# Design review: a nanobody against a Cytophagales DUF4286 protein

The site on this DUF4286 domain-containing protein from Cytophagales poses a mixed chemical problem. Acidic side chains, which are costly to remove from water, lie beside small hydrophobic surfaces and an accessible loop backbone. A binder has to cover the nonpolar parts while leaving the polar groups with partners or solvent.

Target sequence: MVVYNVTMNVDSGIEKDWFQWMKDIHIKNVIETGYFVDCKVFQLISDEPQGTTYAFQYFADAYEDVLKYQEEHGARLQMEVVSRYGDKVMSFRTMLEQVHQHIG

Starting nanobody (VHH): EVQVVESGGGLVQPGGSLRLSCAASGFTFSTVVLAIAWYRQAPGNQHERVAIIYRDGTTVYPDSVKGRFTISRDNAKNTGYLQMNSLKSEDTAVYYCARRTFDRSSGSFAHYWGQGTQVTVSS

Predicted complex (target, then binder):
């Protein structure tokens, strides 16, 4: 299990519009490529004055699947956010591999 | 009701070939088929994904079958295929077809599995 983790810091002035658009449009566009089996969205719990930070966690079976996703769709889907919000949304991408699970 | 049915399994000699089929029906108009995947399970082992084809036609294979197995689909017939060539005794397993879906109306993922088809590679 691999997580394609997209961290976004969003300007407070556009946050409500951006999050609604993310839920209604962008996340579905990422999901409908078919490379991911789940998506979980987290907000950073912080008192930071520099906007709000979210983590969009897209779950894939394997690392190769994320690499194929990036090759086939990555630039286009990144541009979807950039073309709409410009520098009011800053993004950072990491890949996380599951190395342990405690079953409860 | 969604149904997924595998066929084409059987007994084959080492070096032989088989073609598995995966027919599906009963999806609603709001259902997006994200991928068709084939898994196998031998007794005492976990499921191994041996092929996947995504909506865009991209395919992925593990090294154990790469170059020997080919996944394909016919979207008009709602059917997926697994061509298995140069079969080895290690390929003996029950093969399962899976349909990965996303429902636009509910926002939910789902996996639909068939009952499996036995492939036995024996001299």
């Amino acid at each position: 299990m691999v997580v394609y983790n997209v961290t976004m810091n969003v300007d407070s002035g556009i946050e409500k519009d951006w999050f609604q658009w993310m839920k209604d449009i962008h996340i579905k566009n990422v999901i409908e490529t078919g490379y991911f089996v789940d998506c979980k969205v987290f907000q950073l719990i912080s008192d930071e004055p520099q906007g709000t930070t979210y983590a969009f966690q897209y779950f894939a079976d394997a690392y190769e699947d994320v690499l194929k996703y990036q090759e086939e769709h990555g630039a286009r889907l990144q541009m979807e956010v950039v073309s709409r919000y410009g520098d009011k949304v800053m993004s950072f991408r990491t890949m996380l591999e599951q190395v342990h699970q405690h079953i409860g | 009701e969604v149904q997924v049915v595998e066929s084409g399994g059987g007994l084959v000699q080492p070096g032989g070939s088989l073609r598995l089929s995966c027919a599906a029906s009963g999806f609603t108009f709001s259902t997006v088929v994200l991928a068709i995947a084939w898994y196998r399970q031998a007794p005492g082992n976990q499921h191994e994904r041996v092929a996947i084809i995504y909506r865009d036609g991209t395919t992925v294979y593990p090294d154990s079958v790469k170059g020997r197995f080919t996944i394909s689909r016919d979207n008009a017939k709602n059917t997926g295929y697994l061509q298995m060539n140069s079969l080895k005794s290690e390929d003996t397993a029950v093969y399962y077809c899976a349909r990965r879906t996303f429902d636009r109306s509910s926002g939910s993922f789902a996996h639909y599995w068939g009952q499996g088809t036995q492939v036995t590679v024996s001299s």

All structures and binding effects described here come from computational prediction rather than measurement. Numbering is sequential along each chain and follows no antibody scheme.

At the start, the binder's CDR2 lies against target Tyr35 and the helical stretch from Glu64 to His73. CDR3 reaches target Ile31, Glu32, Val37 and Asp61, while framework Arg49 forms salt bridges with target Asp61 and Asp65. Each round makes substitutions in the baseline, the best design so far, and is judged against it.

## The CDR2 and CDR3 faces

In round 1, V60I+F102I+F109Y improves the modelled interface. Binder Val60 touches only target Glu64, whereas the longer isoleucine also reaches Asp65 and Lys68. In CDR3, position 102 shifts from target Ile31 to Glu32, and position 109 keeps target Ile31 but leaves Val37 and Asp38. Binder Arg100 gains a hydrogen bond to the target's Gly34 backbone, while binder Arg55 loses its own to target Glu32. No substitution can be credited alone, and all three enter the baseline.

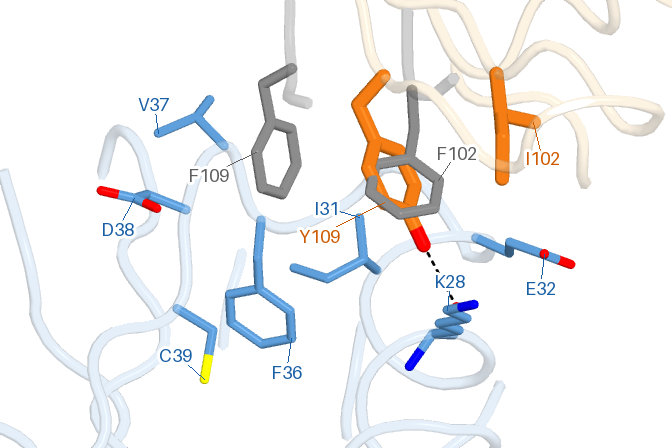
F109Y and F102I near target Ile31, Glu32 and Val37, with old side chains gray, new ones orange and target residues blue. Throughout, dashed lines are the polar contacts of just the one model drawn; the description keeps to bonds found in a majority of the models.

Round 2, A35S+D56V+I60R, is predicted to destabilize the complex severely. No reliable binding geometry emerges, so only the old contacts offer clues. Valine cannot reproduce binder Asp56's hydrogen bonds to target Tyr35 and His73, and arginine may fit poorly in place of Ile60.

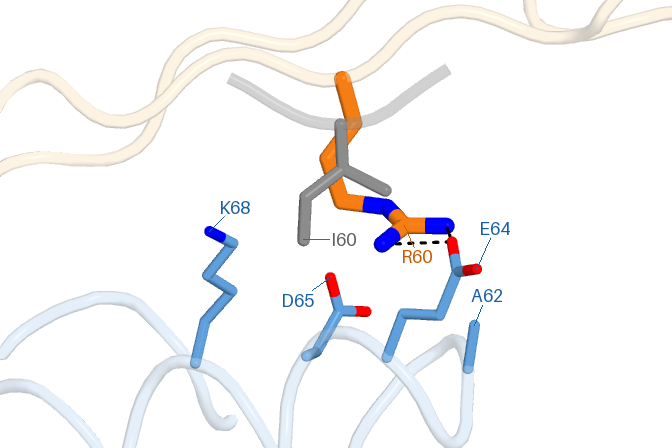
I60R beside target Glu64, Asp65 and Lys68.

With R100Q alone in round 3, the modelled interface deteriorates sharply, and the nanobody cannot be placed with confidence. Binder Arg100 hydrogen-bonds to the target's Gly34 backbone, rests against Val37 and pairs with Asp61. Glutamine is shorter and neutral, and probably cannot match arginine's combination of reach, charge and hydrogen-bond donors.

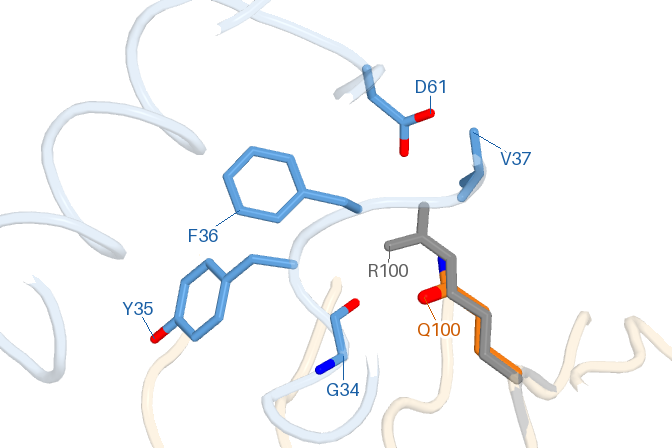
R100Q laid onto the baseline pose, near target Gly34, Val37 and Asp61.

Round 4 makes I60V+I102F+H111S, and the modelled interface deteriorates. Valine gives up target Asp65 and Lys68, phenylalanine stays against target Glu32, and serine loses the histidine's contact with target Val37. Reduced packing at binder position 60 or 111 is a plausible cause.

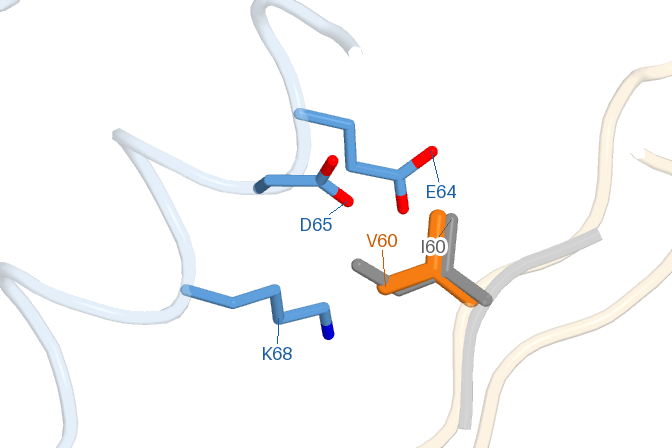
I60V next to target Glu64, Asp65 and Lys68.

For Y54F+T58Y+I60R, round 5 predicts strong destabilization, without a dependable pose. The set removes binder Tyr54's hydrogen bond to target Asp65 and puts bulky residues at both positions that touch target Lys68. Crowding is possible, but the effects cannot be separated here.

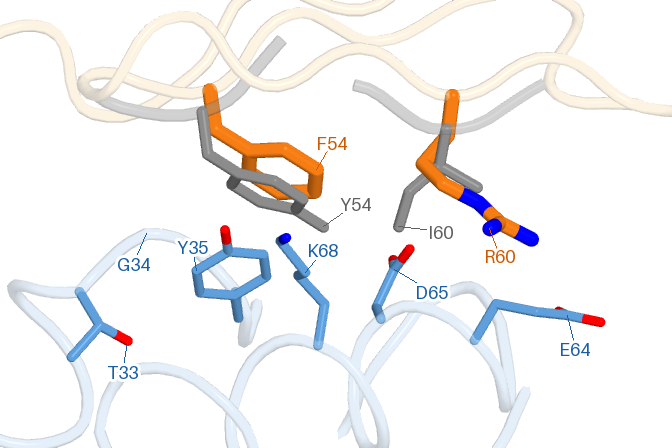
Y54F and I60R with target Tyr35, Asp65 and Lys68.

Round 6 brings T58R+I60S+R100Y, and the modelled interface deteriorates greatly. The new contacts are uncertain. Losing Arg100 could suffice, as round 3 suggests, although serine also offers less surface than Ile60 to the target helix.

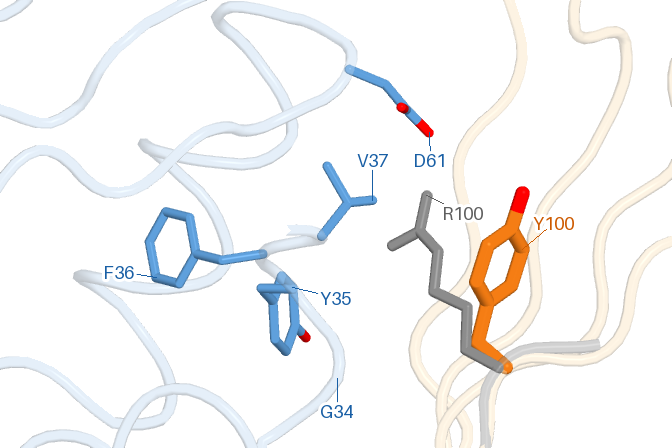
R100Y overlaid on the baseline pose, beside target Gly34, Val37 and Asp61.

In round 7, Y54F on its own is predicted to stabilize the complex. The ring stays against target Gly34 and Tyr35, and its hydrogen bond to target Asp65 becomes a packing contact. Binder Arg55 also regains its bond to the target's Glu32 backbone. The hydroxyl may cost more to bury than it repays, or its removal may let CDR2 settle better. Phe54 joins the baseline.

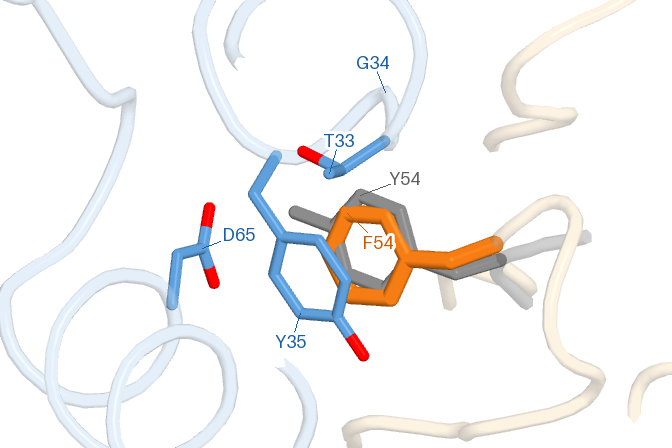
Y54F among target Gly34, Tyr35 and Asp65.

Round 8, T58V, leaves the modelled interface about level and is not kept. Threonine's hydrogen bond to target Tyr35 disappears, while the similarly sized valine retains target Lys68 and adds Glu72. The extra packing appears to offset the lost bond.

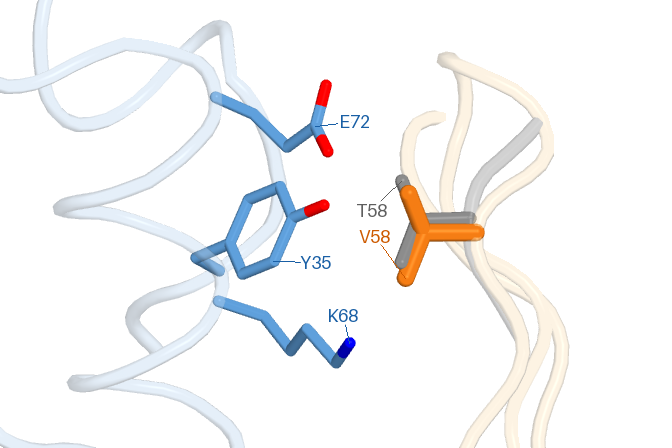
T58V near target Tyr35, Lys68 and Glu72.

## CDR1 and the surroundings of the target's Gly34 loop

F29S+S30G+V32T, in round 9, makes little difference to predicted stability and is not carried forward. These CDR1 positions have no persistent contact with the target before or after, which probably explains their tolerance.

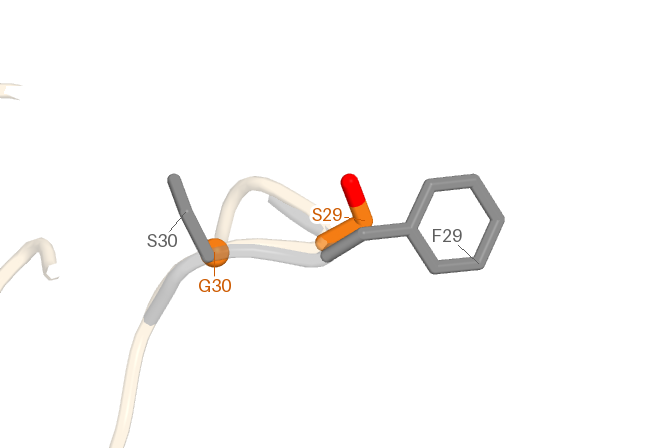
F29S and S30G, with no target residue close enough to be drawn.

Round 10 combines R55H+R100G+Y109N and is predicted to destabilize the complex heavily, leaving no credible pose. In the baseline, binder Arg55 engages both the backbone and the charge of target Glu32, and binder Tyr109 covers target Ile31 and Val37 while bonding to the Phe36 backbone. Shorter side chains put these contacts at risk, and glycine removes the Arg100 side chain altogether.

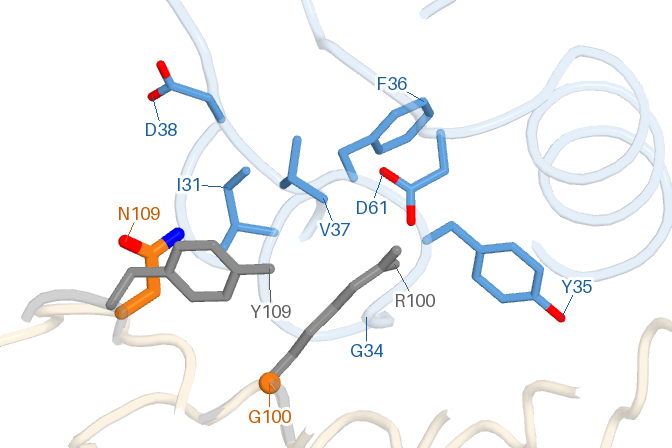
Y109N and R100G laid onto the baseline pose, near target Ile31, Phe36, Val37 and Asp61.

Under F54R+T58Q+H111A in round 11, the modelled interface deteriorates drastically, and its geometry is unresolved. A flexible cation replaces the ring lying on target Gly34 and Tyr35, and alanine is probably too short to reach target Val37. Added positive charge does not appear to compensate, even at this acidic site.

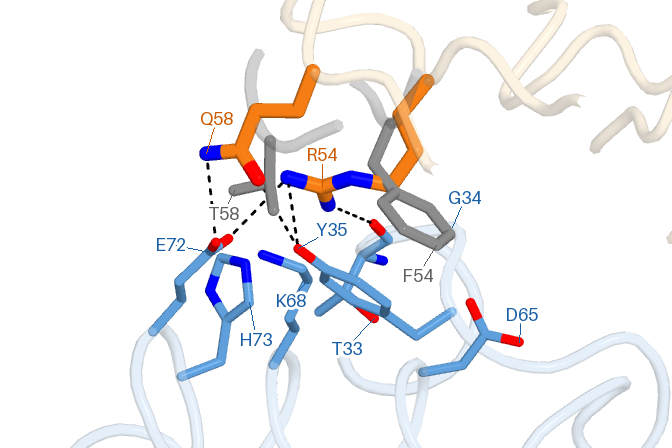
F54R and T58Q with target Gly34, Tyr35, Asp65 and Lys68.

Round 12, I60R+R104Y+Y109L, is predicted to be strongly destabilizing. It replaces the binder's Ile60 against the helix, its Arg104 salt bridge to target Glu32 and its aromatic ring at 109. Like both earlier Arg60 variants, it yields no trustworthy pose, which casts suspicion on that arginine without isolating it.

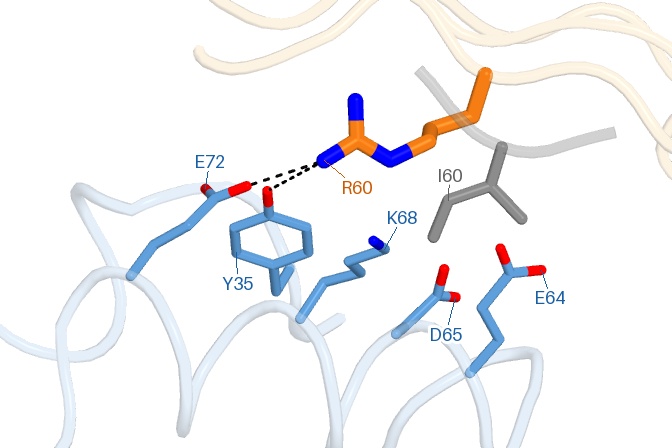
I60R amid target Tyr35, Glu64, Asp65 and Lys68.

With A35Q+T101V+R104T in round 13, the modelled interface deteriorates. Binder Gln35 gains a hydrogen bond to the backbone of target Gly34, which alanine only grazes, but Thr104 loses the salt bridge to target Glu32, and position 101 remains out of contact. Binder Tyr39 and Arg49 also release target Asp61, and His111 leaves target Val37. The new bond may come at the price of disturbing its neighbours.

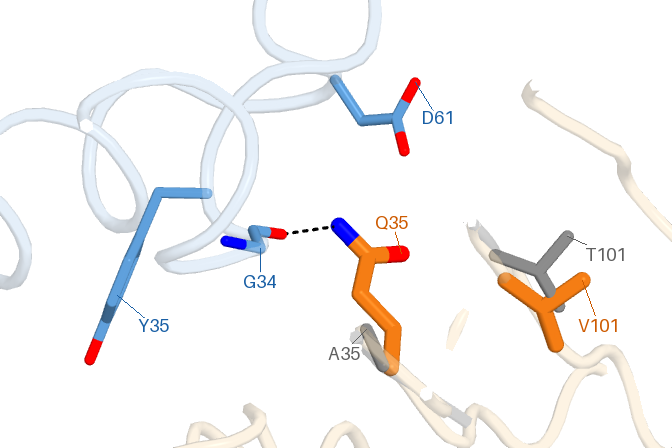
A35Q and T101V with target Gly34, Tyr35 and Asp61.

## The target's helices and the adjoining loop

In round 14, T58I+I60N+H111F is predicted to destabilize the complex. Binder Ile58 exchanges the bond to target Tyr35 for packing against Glu72, and Asn60 hydrogen-bonds to target Asp65 and Lys68. Meanwhile, position 111 loses target Val37 and binder Leu34 loses target Gly34. The new polar bonds must compete with water and may not repay the lost packing.

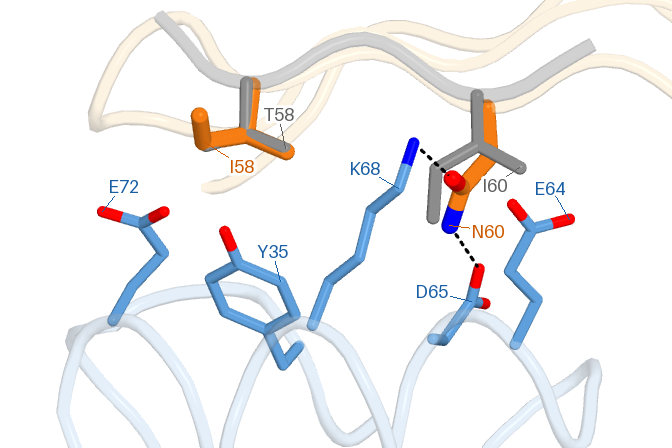
I60N and T58I along target Glu64, Asp65, Lys68 and Glu72.

Round 15 introduces A35V+D56S+R100L, and the modelled interface deteriorates severely, with no convincing placement. Serine removes a negative charge near target Glu72 but may forfeit aspartate's bonds to target Tyr35 and His73. Leucine can make none of Arg100's polar contacts, which could alone account for the result.

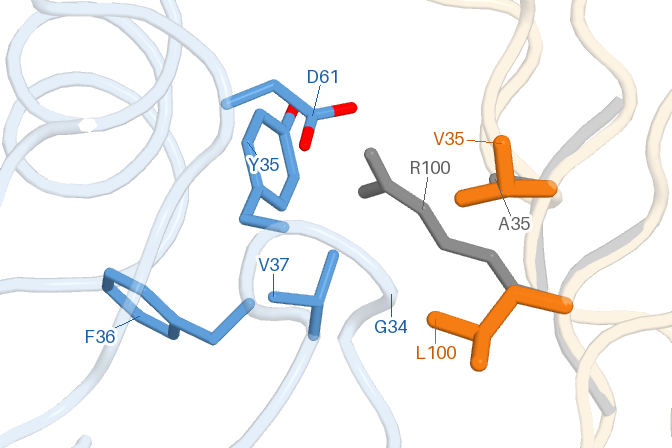
R100L and A35V overlaid on the baseline pose, near target Gly34, Val37 and Asp61.

R104Y alone, in round 16, leaves predicted stability essentially unchanged and is not adopted. Tyrosine replaces the salt bridge to target Glu32 with a hydrogen bond and packing against the same residue, apparently an even trade. It is therefore an unlikely sole cause of the decline in round 12.

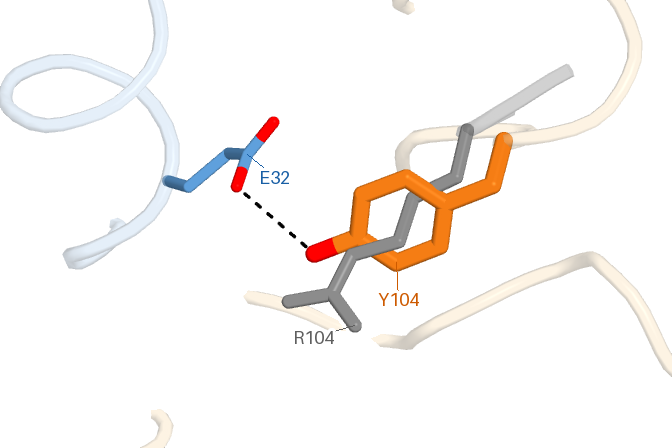
R104Y beside target Glu32.

Round 17's single substitution, I60H, is predicted to destabilize the complex greatly. Isoleucine fits against target Glu64, Asp65 and Lys68, whereas histidine gives no reliable arrangement. Its flat, polar ring probably matches the aliphatic parts of those side chains poorly.

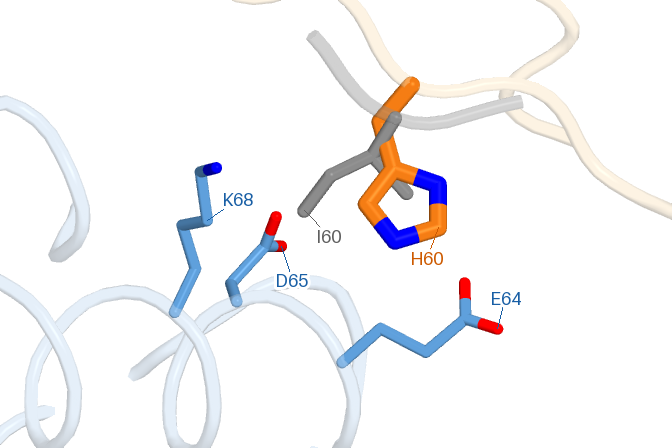
I60H facing target Glu64, Asp65 and Lys68.

With T58V+R104Y+H111K in round 18, the modelled interface improves, and all three enter the baseline. Binder Val58 lies against target Lys68 and Glu72, Tyr104 engages target Glu32, and Lys111 has no lasting contact, giving up target Val37. Binder Arg100 gains a bond to the target's Phe36 backbone and Tyr109 gains one to target Glu32, while Arg100 and Tyr39 both release target Asp61. T58V and R104Y are each neutral alone, so the gain may reflect their combination, lysine's attraction to an acidic surface, or the rearranged CDR3 contacts.

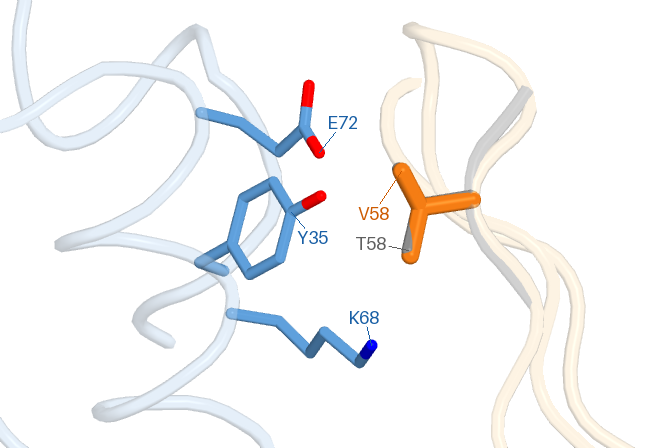
T58V alongside target Tyr35, Lys68 and Glu72.

Round 19, L34I+F54M+R55V, produces a large predicted destabilization and no well-defined pose. Binder Leu34 and Arg55 contact target Glu32 in the baseline, and Phe54 lies over target Gly34, Tyr35 and Asp65. Losing the flat ring or adding β-branched residues may spoil this fit.

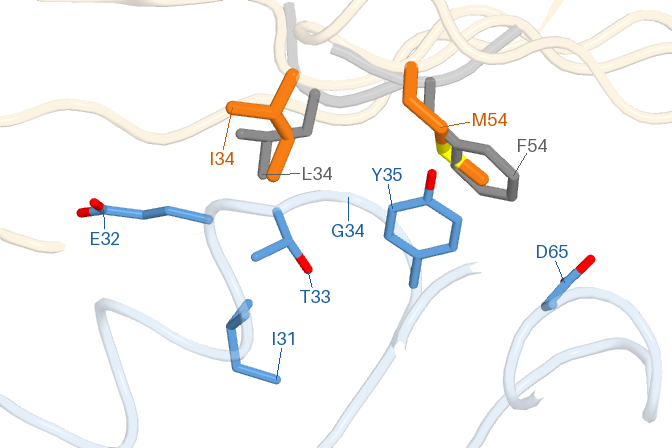
F54M and L34I near target Glu32, Gly34, Tyr35 and Asp65.

## The whole interface

The best design comes from round 18 and carries Y54F+T58V+V60I+F102I+R104Y+F109Y+H111K. Its interface is modelled with confidence and improves greatly on the start.

Final sequence: EVQVVESGGGLVQPGGSLRLSCAASGFTFSTVVLAIAWYRQAPGNQHERVAIIFRDGVTIYPDSVKGRFTISRDNAKNTGYLQMNSLKSEDTAVYYCARRTIDYSSGSYAKYWGQGTQVTVSS

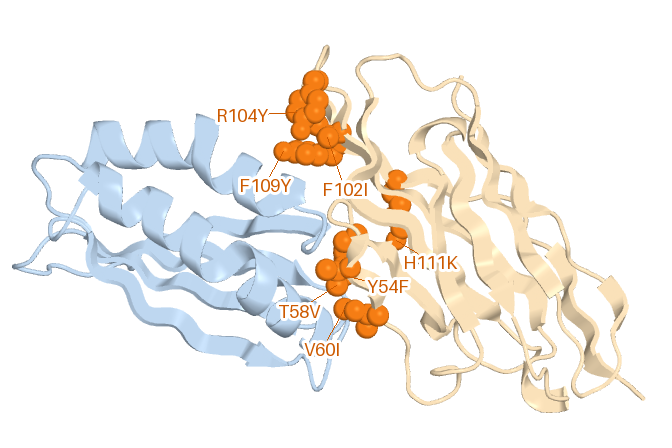
The final complex, with the target pale blue, the binder pale orange and side chains that differ from the start as orange spheres.

The predictions favor arginine at binder position 100, bonding to the target's Gly34 and Phe36 backbone, isoleucine at 60 against the helix, and phenylalanine at 54 over target Gly34 and Tyr35. Single substitutions support each of these choices. Binder Leu34, Arg49, Arg55, Asp56 and Tyr109 supply further packing and polar contacts and are reasonable to keep, although none is tested alone.

There is more freedom at binder position 58, which accepts threonine or valine, and at 104, where arginine or tyrosine can engage target Glu32. The best model combines Val58 and Tyr104 with Lys111. Positions 29, 30 and 32 of the binder tolerate the changes tried.

The predictions argue against replacing Arg100, against polar or charged residues at 60 and, less directly, against losing the ring at 54. Overall, they favor close packing and well-placed polar groups over simply adding hydrogen bonds or positive charge.